Biochemist: Which surface of the target, an acyltransferase from Solimonas, does this nanobody cover?

The target sequence is: MVDARDPDAGRTGLTPPATALYGHAEYTQTALKLITRTHLRLCLFSPELDRRVWGHPGLVELLRAFALRSAHAEIRILVHRPQRIAQASHRLVELARRLPSRIRIREVSEERRSFLEEYVIGDELAVLRKRRHDDAEAQWYDHAPMEARRLRRRFDALWDESLPARELAELRI

The starting nanobody is: QVQLVESGGALVQPGGSLRLSCAASGFTLSDAINRWYRQAPGKEREWVAGMAIDPSLTSYEDSVKGRFTISRDDARNTVYLQMNSLKPEDTAVYYCNVPLDPDYWGQGTQVTVSS

The two are predicted to dock like this:
Amino acid sequence: MVDARDPDAGRTGLTPPATALYGHAEYTQTALKLITRTHLRLCLFSPELDRRVWGHPGLVELLRAFALRSAHAEIRILVHRPQRIAQASHRLVELARRLPSRIRIREVSEERRSFLEEYVIGDELAVLRKRRHDDAEAQWYDHAPMEARRLRRRFDALWDESLPARELAELRI
Amino acid sequence: QVQLVESGGALVQPGGSLRLSCAASGFTLSDAINRWYRQAPGKEREWVAGMAIDPSLTSYEDSVKGRFTISRDDARNTVYLQMNSLKPEDTAVYYCNVPLDPDYWGQGTQVTVSS
């Protein structure tokens, strides 16, 4: 039996098949794996910063350890509406307040709130994403440097035009 | 050889309870993600509940949250779906699933909720 690659796929590389995930439990477990593998930069586009996932205690502890491991480690987070996130306590937001130079959260412009996806990029290698942030189904790309690099450029462009999420930076008594 | 066998499906009245079982042989359930799906007549199969490899990580489809509970007995190598406050909309064939390569599925067990 002969394996053949299609050299004329129309791109410079092949995108590996995604692993389908269902529900916040599988998503959270996979996010833990992604964080463990990330060495320099974690980029998170999460419209509502779902606290079932991004407020999970074990996940937040891994992010803290990652952020403190090296002077070059950083976490960048884009959200839609920081006011809505601030309405209840959130463990990752609390961590970001304690590590403001390492964990930075910005609010996208109102025009960009039409972007309803969620994605996480570990360095330029791994991608965890939902087509809509409120979907039960997610896609895991364990090693997809082309896709990771493409999403990272998109993330960086949004990041550069976004403003600090001031509602999340203030300590509340 | 991997085998999943569901049991416990029955006819129940609305508001009733059932506990489904899925006994596994040929591999250890605690080494993999465990899922429950259901398929109503004329509809696509839909995810209902899941347990990650860490058994404290569980999640549920919105319409069953608070009513259904997934659990596992590692000594019996069996995953369960406790279904409370059953509604006619829960009528379906229920399947357990372990998403390995290849995916493993049981043959299903019928749950009917009817007054």

Structural biologist: It covers a strand carrying Ala20 and Tyr22, a loop at Gly23, and a helical stretch from His24 to Gln29. The binder meets them with CDR1, CDR2 and framework Trp47. Numbering runs sequentially along each chain, without an antibody scheme. All structures and binding outcomes here are computed predictions, not measurements.

Biochemist: The first variant takes binder isoleucine 33 to serine, arginine 35 to valine and leucine 57 to asparagine. What happens?

Structural biologist: Ile33 rests against target Glu26, and Leu57 against target Ala25, Thr28 and Gln29. Arg35 forms a salt bridge with Glu26, lies on Tyr22 and hydrogen-bonds to the Ala20 backbone. The variant is a far poorer predicted binder, with no reliable placement. Losing both the charge pair and nonpolar packing may be why.

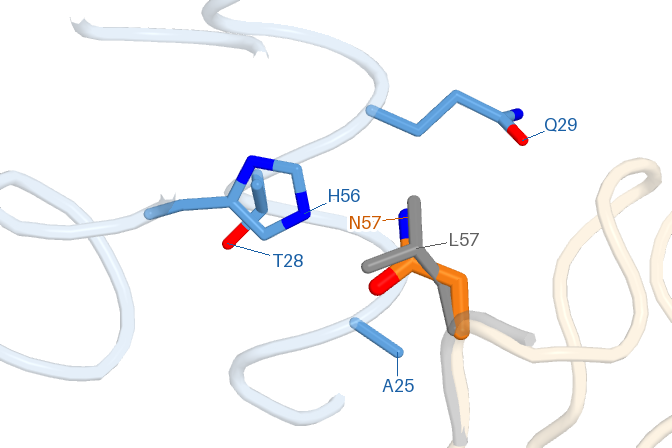
Leucine 57 to asparagine, overlaid on the starting pose near target Ala25, Thr28 and Gln29, with the old side chain gray, the new orange and target residues blue. These views use one predicted model apiece and draw its polar contacts as dashes; the text counts only contacts that most of the models share.

Biochemist: What about arginine 35 to tyrosine with isoleucine 53 to tryptophan?

Structural biologist: Arg35 pairs with target Glu26, while Ile53 touches target Gln29 and bonds to it through the backbone. These edits are predicted to impair binding severely, leaving no dependable pose. Tyrosine cannot replace the positive charge, and tryptophan may be too bulky.

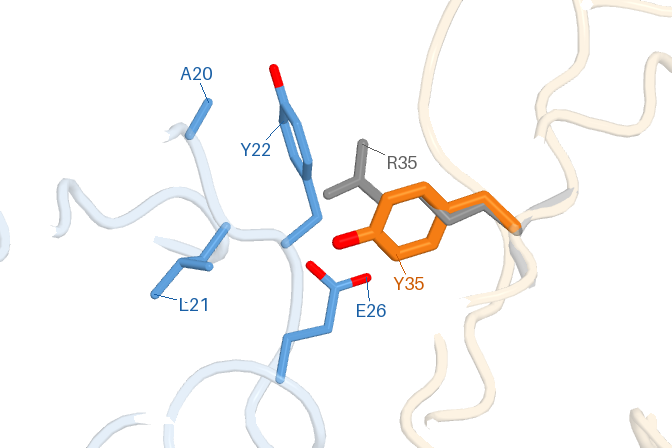
Arginine 35 to tyrosine, overlaid near target Tyr22 and Glu26.

Biochemist: And isoleucine 33 to asparagine, isoleucine 53 to valine and aspartate 54 to threonine?

Structural biologist: The isoleucines contact target Glu26 and Gln29 respectively, and Asp54 only grazes Gln29. This variant outperforms the start in silico and becomes the parent sequence, on which further edits are made. Asn33 still touches Glu26 and adds a hydrogen bond to Gln29. Val53 keeps only the backbone bond, while Thr54 bonds to Gln29 through backbone and side chain. A glutamine amide both donates and accepts hydrogen bonds, so polar partners plausibly suit it, though no single edit can be credited.

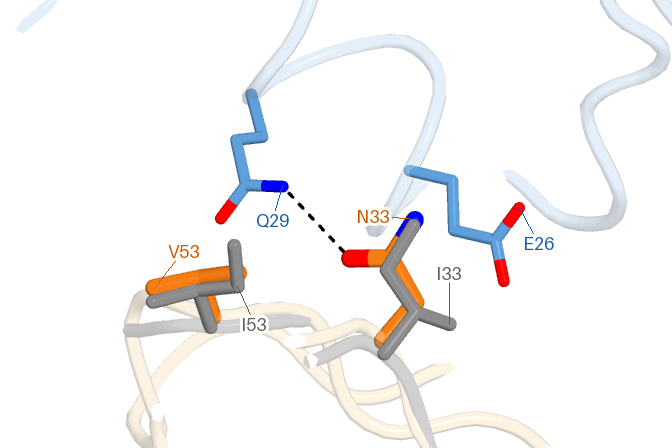
Isoleucine 33 to asparagine and isoleucine 53 to valine, with target Glu26 and Gln29.

Biochemist: How do leucine 57 to valine and serine 59 to threonine fare?

Structural biologist: Leu57 lies along the target helix. Ser59 nestles against target Gly23, His24 and Ala25, hydrogen-bonding to the Ala25 backbone. The variant badly underperforms the parent sequence in silico and cannot be placed with confidence. Valine has less reach, and threonine's extra methyl may crowd the start of the helix.

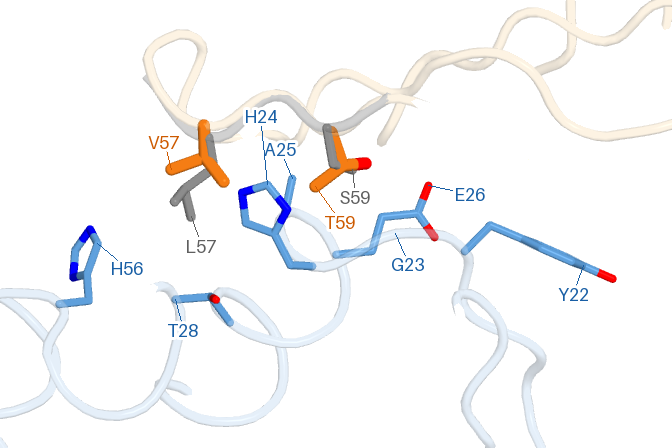
Serine 59 to threonine and leucine 57 to valine, overlaid near target His24, Ala25 and Thr28.

Biochemist: At the same positions, leucine 57 to glutamine and serine 59 to histidine?

Structural biologist: Both original residues touch target Ala25. Replacing them is predicted to impair binding greatly, and the pose is uncertain. Glutamine makes a nonpolar contact polar, and a histidine ring probably needs more room than serine leaves.

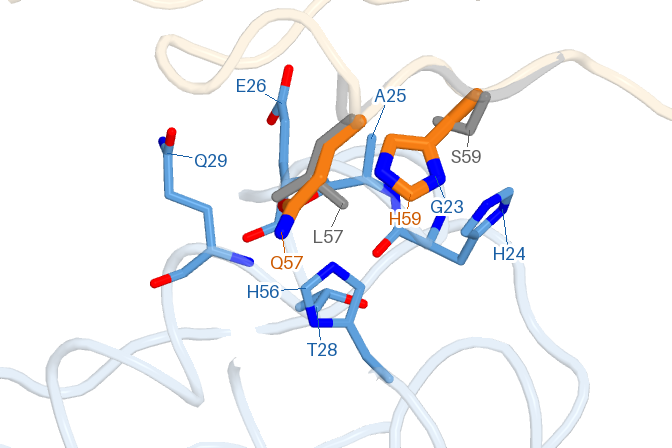
Serine 59 to histidine and leucine 57 to glutamine, overlaid near target His24, Ala25 and Thr28.

Biochemist: What of asparagine 33 to tyrosine, leucine 57 to lysine and serine 59 to lysine?

Structural biologist: Asn33 bonds to target Gln29, while Leu57 and Ser59 meet the helix around Ala25. The result is a much poorer predicted binder, without a trustworthy interface. Burying charged lysines against the helix could be costly.

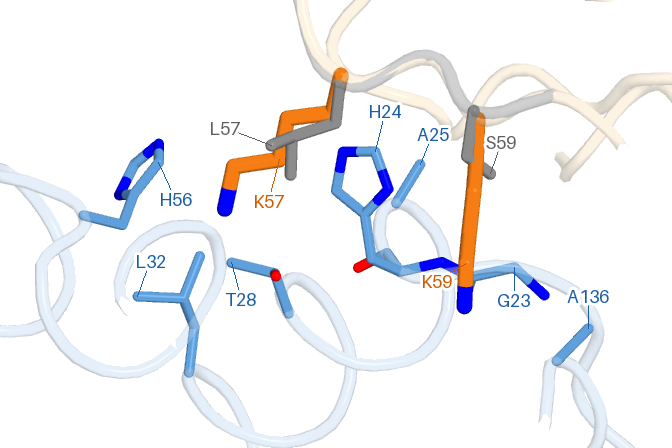
Serine 59 to lysine and leucine 57 to lysine, overlaid near target His24, Ala25 and Thr28.

Biochemist: And arginine 35 to valine with serine 59 to glycine?

Structural biologist: Arg35 holds target Glu26, and Ser59 the Ala25 backbone. In silico this pair underperforms by a wide margin, with no settled pose. Both new residues are smaller, so lost interactions seem a likelier cause than crowding.

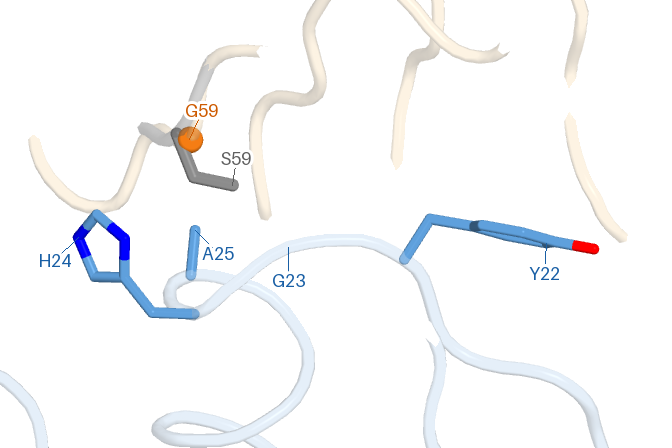
Serine 59 to glycine, overlaid near target Gly23, His24 and Ala25.

Biochemist: Suppose the edits are arginine 35 to threonine and serine 59 to aspartate?

Structural biologist: The same salt bridge and backbone bond are involved. The edits are predicted to impair binding sharply, and new contacts cannot be assigned. Threonine is short and neutral, and aspartate may bring negative charge too near target Glu26.

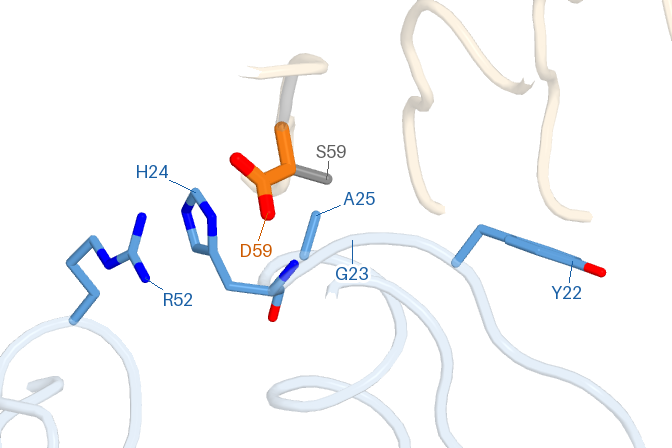
Serine 59 to aspartate, overlaid near target His24, Ala25 and Arg52.

Biochemist: How about asparagine 33 to arginine with serine 59 to threonine?

Structural biologist: Asn33 touches target Glu26 and Gln29, and Ser59 sits where the helix begins. This is a far poorer predicted binder, with an unresolved placement. Arginine might in principle pair with Glu26, but its length, or threonine's branching, may not fit.

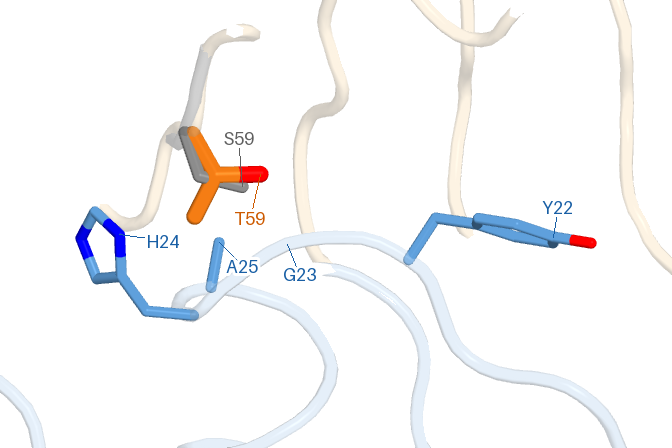
Serine 59 to threonine, overlaid near target Gly23, His24 and Ala25.

Biochemist: What comes of alanine 52 to glutamate, threonine 58 to isoleucine and serine 59 to aspartate?

Structural biologist: Ala52 contacts target Ala25 and Gln29, Thr58 bonds to target His24 through its own backbone, and Ser59 bonds to Ala25. The variant underperforms heavily in silico, with no credible pose. Target Glu26 could repel the added carboxylates, which are also costly to bury.

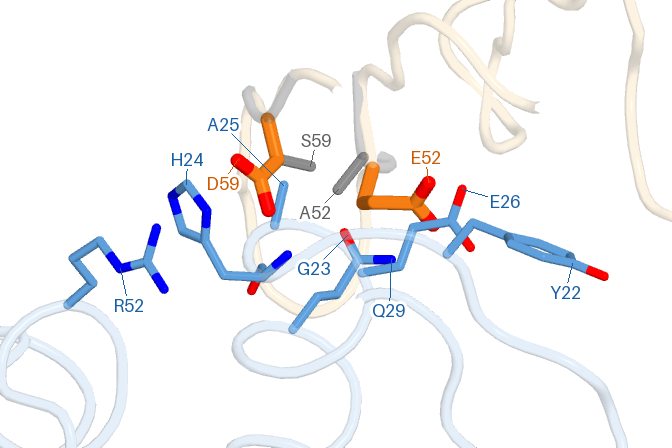
Serine 59 to aspartate and alanine 52 to glutamate, overlaid near target Ala25, Glu26 and Gln29.

Biochemist: And valine 53 to isoleucine, threonine 54 to isoleucine and serine 59 to threonine?

Structural biologist: Val53 and Thr54 hydrogen-bond to target Gln29, and Ser59 to target Ala25. Together the edits are predicted to impair binding markedly, leaving the interface undefined. Position 54 loses its hydroxyl, but threonine at 59 is a recurring suspect, although it never appears alone.

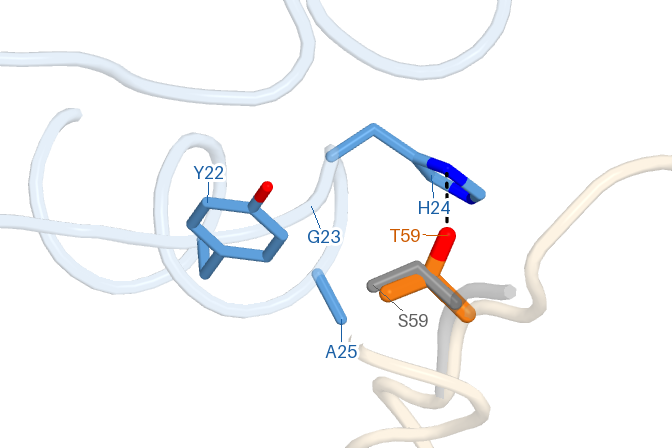
Serine 59 to threonine, with target Tyr22, Gly23, His24 and Ala25.

Biochemist: What about asparagine 33 to threonine with arginine 35 to valine?

Structural biologist: Both CDR1 residues contact target Glu26, and Asn33 also bonds to Gln29. The variant is a much poorer predicted binder and finds no reliable position. CDR2 is unchanged, which suggests that it cannot make up for losses in CDR1, probably the salt bridge above all.

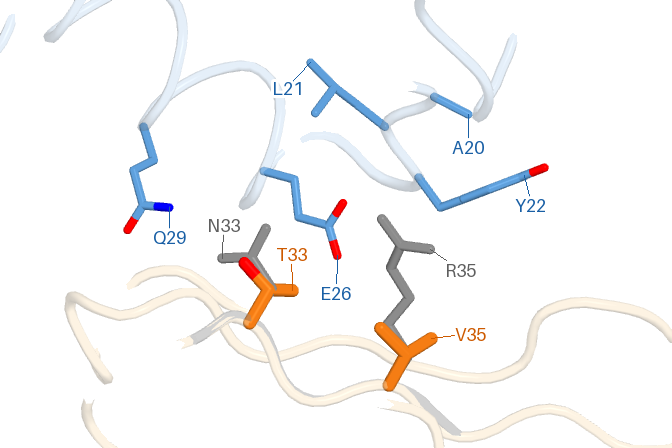
Arginine 35 to valine and asparagine 33 to threonine, overlaid near target Tyr22, Glu26 and Gln29.

Biochemist: How do valine 53 to phenylalanine, threonine 54 to tyrosine and leucine 57 to asparagine fare?

Structural biologist: Each original residue contacts target Gln29, and Leu57 also covers Ala25 and Thr28. In silico the variant greatly underperforms, with its pose in doubt. The adjacent rings may crowd the loop, or asparagine may be a poor substitute for leucine's nonpolar surface.

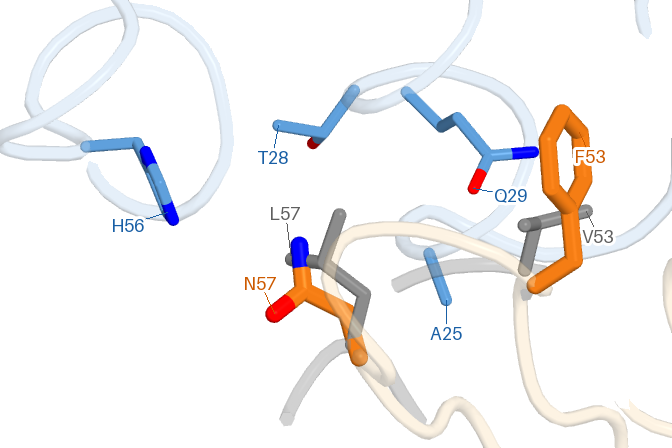
Valine 53 to phenylalanine and leucine 57 to asparagine, overlaid near target Ala25, Thr28 and Gln29.

Biochemist: And valine 53 to threonine with proline 102 to lysine?

Structural biologist: Val53 bonds to target Gln29 by its backbone, while Pro102, in CDR3, has no consistent target contact. This is a better predicted binder and becomes the parent sequence. Thr53 keeps the backbone bond and adds a side-chain bond to Gln29, while Lys102 makes no lasting contact. A hydroxyl on a valine-shaped residue is the visible explanation, though lysine could contribute indirectly.

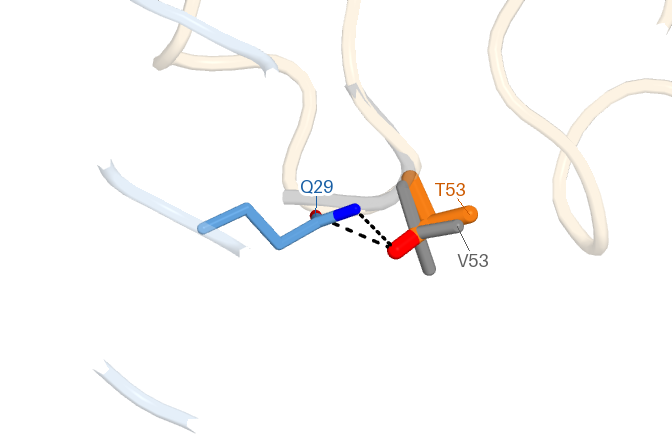
Valine 53 to threonine, with target Gln29.

Biochemist: What of asparagine 33 to phenylalanine with threonine 54 to tyrosine?

Structural biologist: Asn33 touches target Glu26 and bonds to Gln29, which Thr54 now engages through its backbone. Predicted binding is essentially unchanged, so the parent sequence stays. Phe33 loses the hydrogen bond but lies against target Leu21 and Glu26, and Tyr54 retains the backbone bond. New packing may offset the lost polar contact.

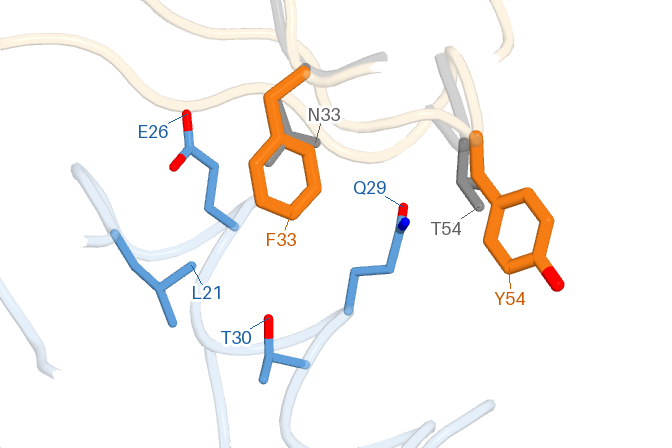
Asparagine 33 to phenylalanine and threonine 54 to tyrosine, with target Leu21, Glu26 and Gln29.

Biochemist: How about alanine 52 to valine with threonine 58 to valine?

Structural biologist: Ala52 sits against target Ala25 and Gln29, and Thr58's backbone bonds to target His24. The pair is predicted to improve binding greatly and is carried into the parent sequence. Val52 now reaches Glu26 too, and Val58 keeps the backbone bond. Binder Pro55 settles against target Gln29 and Leu32, while Thr53 loses its bonds to Gln29 and Leu57 no longer touches that residue. The loop seems to reseat with better nonpolar packing, though either edit could be responsible.

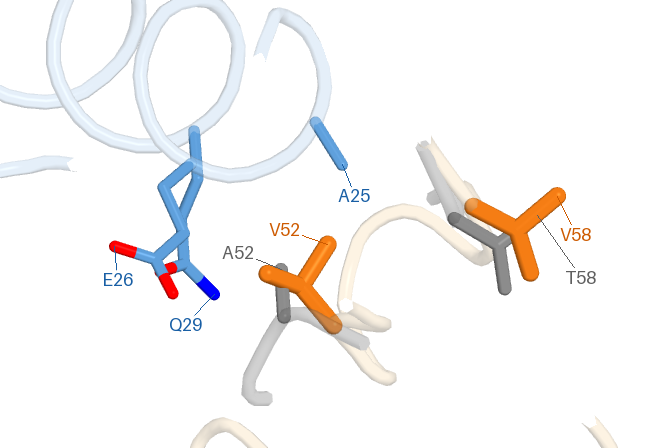
Alanine 52 to valine and threonine 58 to valine, with target Ala25, Glu26 and Gln29.

Biochemist: And threonine 54 to lysine with leucine 57 to lysine?

Structural biologist: Thr54's backbone bonds to target Gln29, and Leu57 now rests on target Ala25, Thr28 and His56. This variant is a far poorer predicted binder, with no dependable placement. Charged lysine probably suits leucine's patch badly, though the edit at 54 may share the blame.

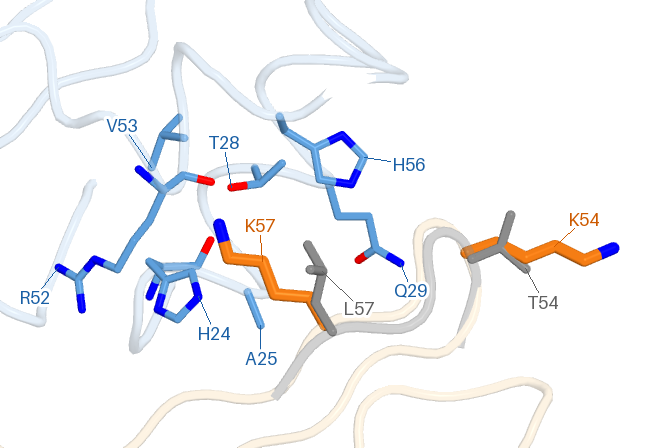
Leucine 57 to lysine and threonine 54 to lysine, overlaid near target Thr28, Gln29 and His56.

Biochemist: Which design is best overall?

Structural biologist: The one carrying Asn33, Val52, Thr53, Thr54, Val58 and Lys102. It far outperforms the start in silico, and its interface is confidently predicted.

Its sequence is: QVQLVESGGALVQPGGSLRLSCAASGFTLSDANNRWYRQAPGKEREWVAGMVTTPSLVSYEDSVKGRFTISRDDARNTVYLQMNSLKPEDTAVYYCNVPLDKDYWGQGTQVTVSS

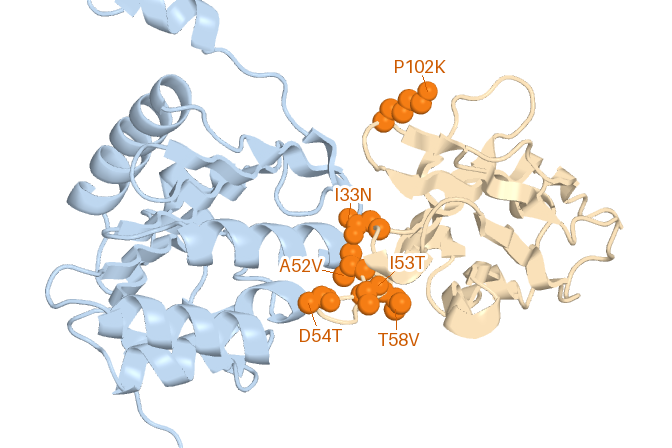
The whole final complex, with the target pale blue, the binder pale orange and side chains that differ from the start as orange spheres.

Biochemist: So what does this target want from a binder?

Structural biologist: The predictions favor a long, positive Arg35 against target Glu26 and Tyr22, a small Ser59 bonding to the backbone at the start of the helix, and a nonpolar Leu57 over target Ala25 and Thr28. Every variant altering any of these fares far worse in silico, although always with other edits present. Binder Trp47, never varied, covers target Tyr22 and Gly23.

Along the helix, they favor compact nonpolar packing from binder Val52 and Pro55, with backbone bonds from position 54 to target Gln29 and from 58 to target His24. Asn33 supplies a polar partner for Gln29, though rings at 33 and 54 are tolerated together. They argue against removing the arginine, putting glutamate at 52, making 57 shorter, polar or charged, and enlarging, charging or stripping the side chain at 59.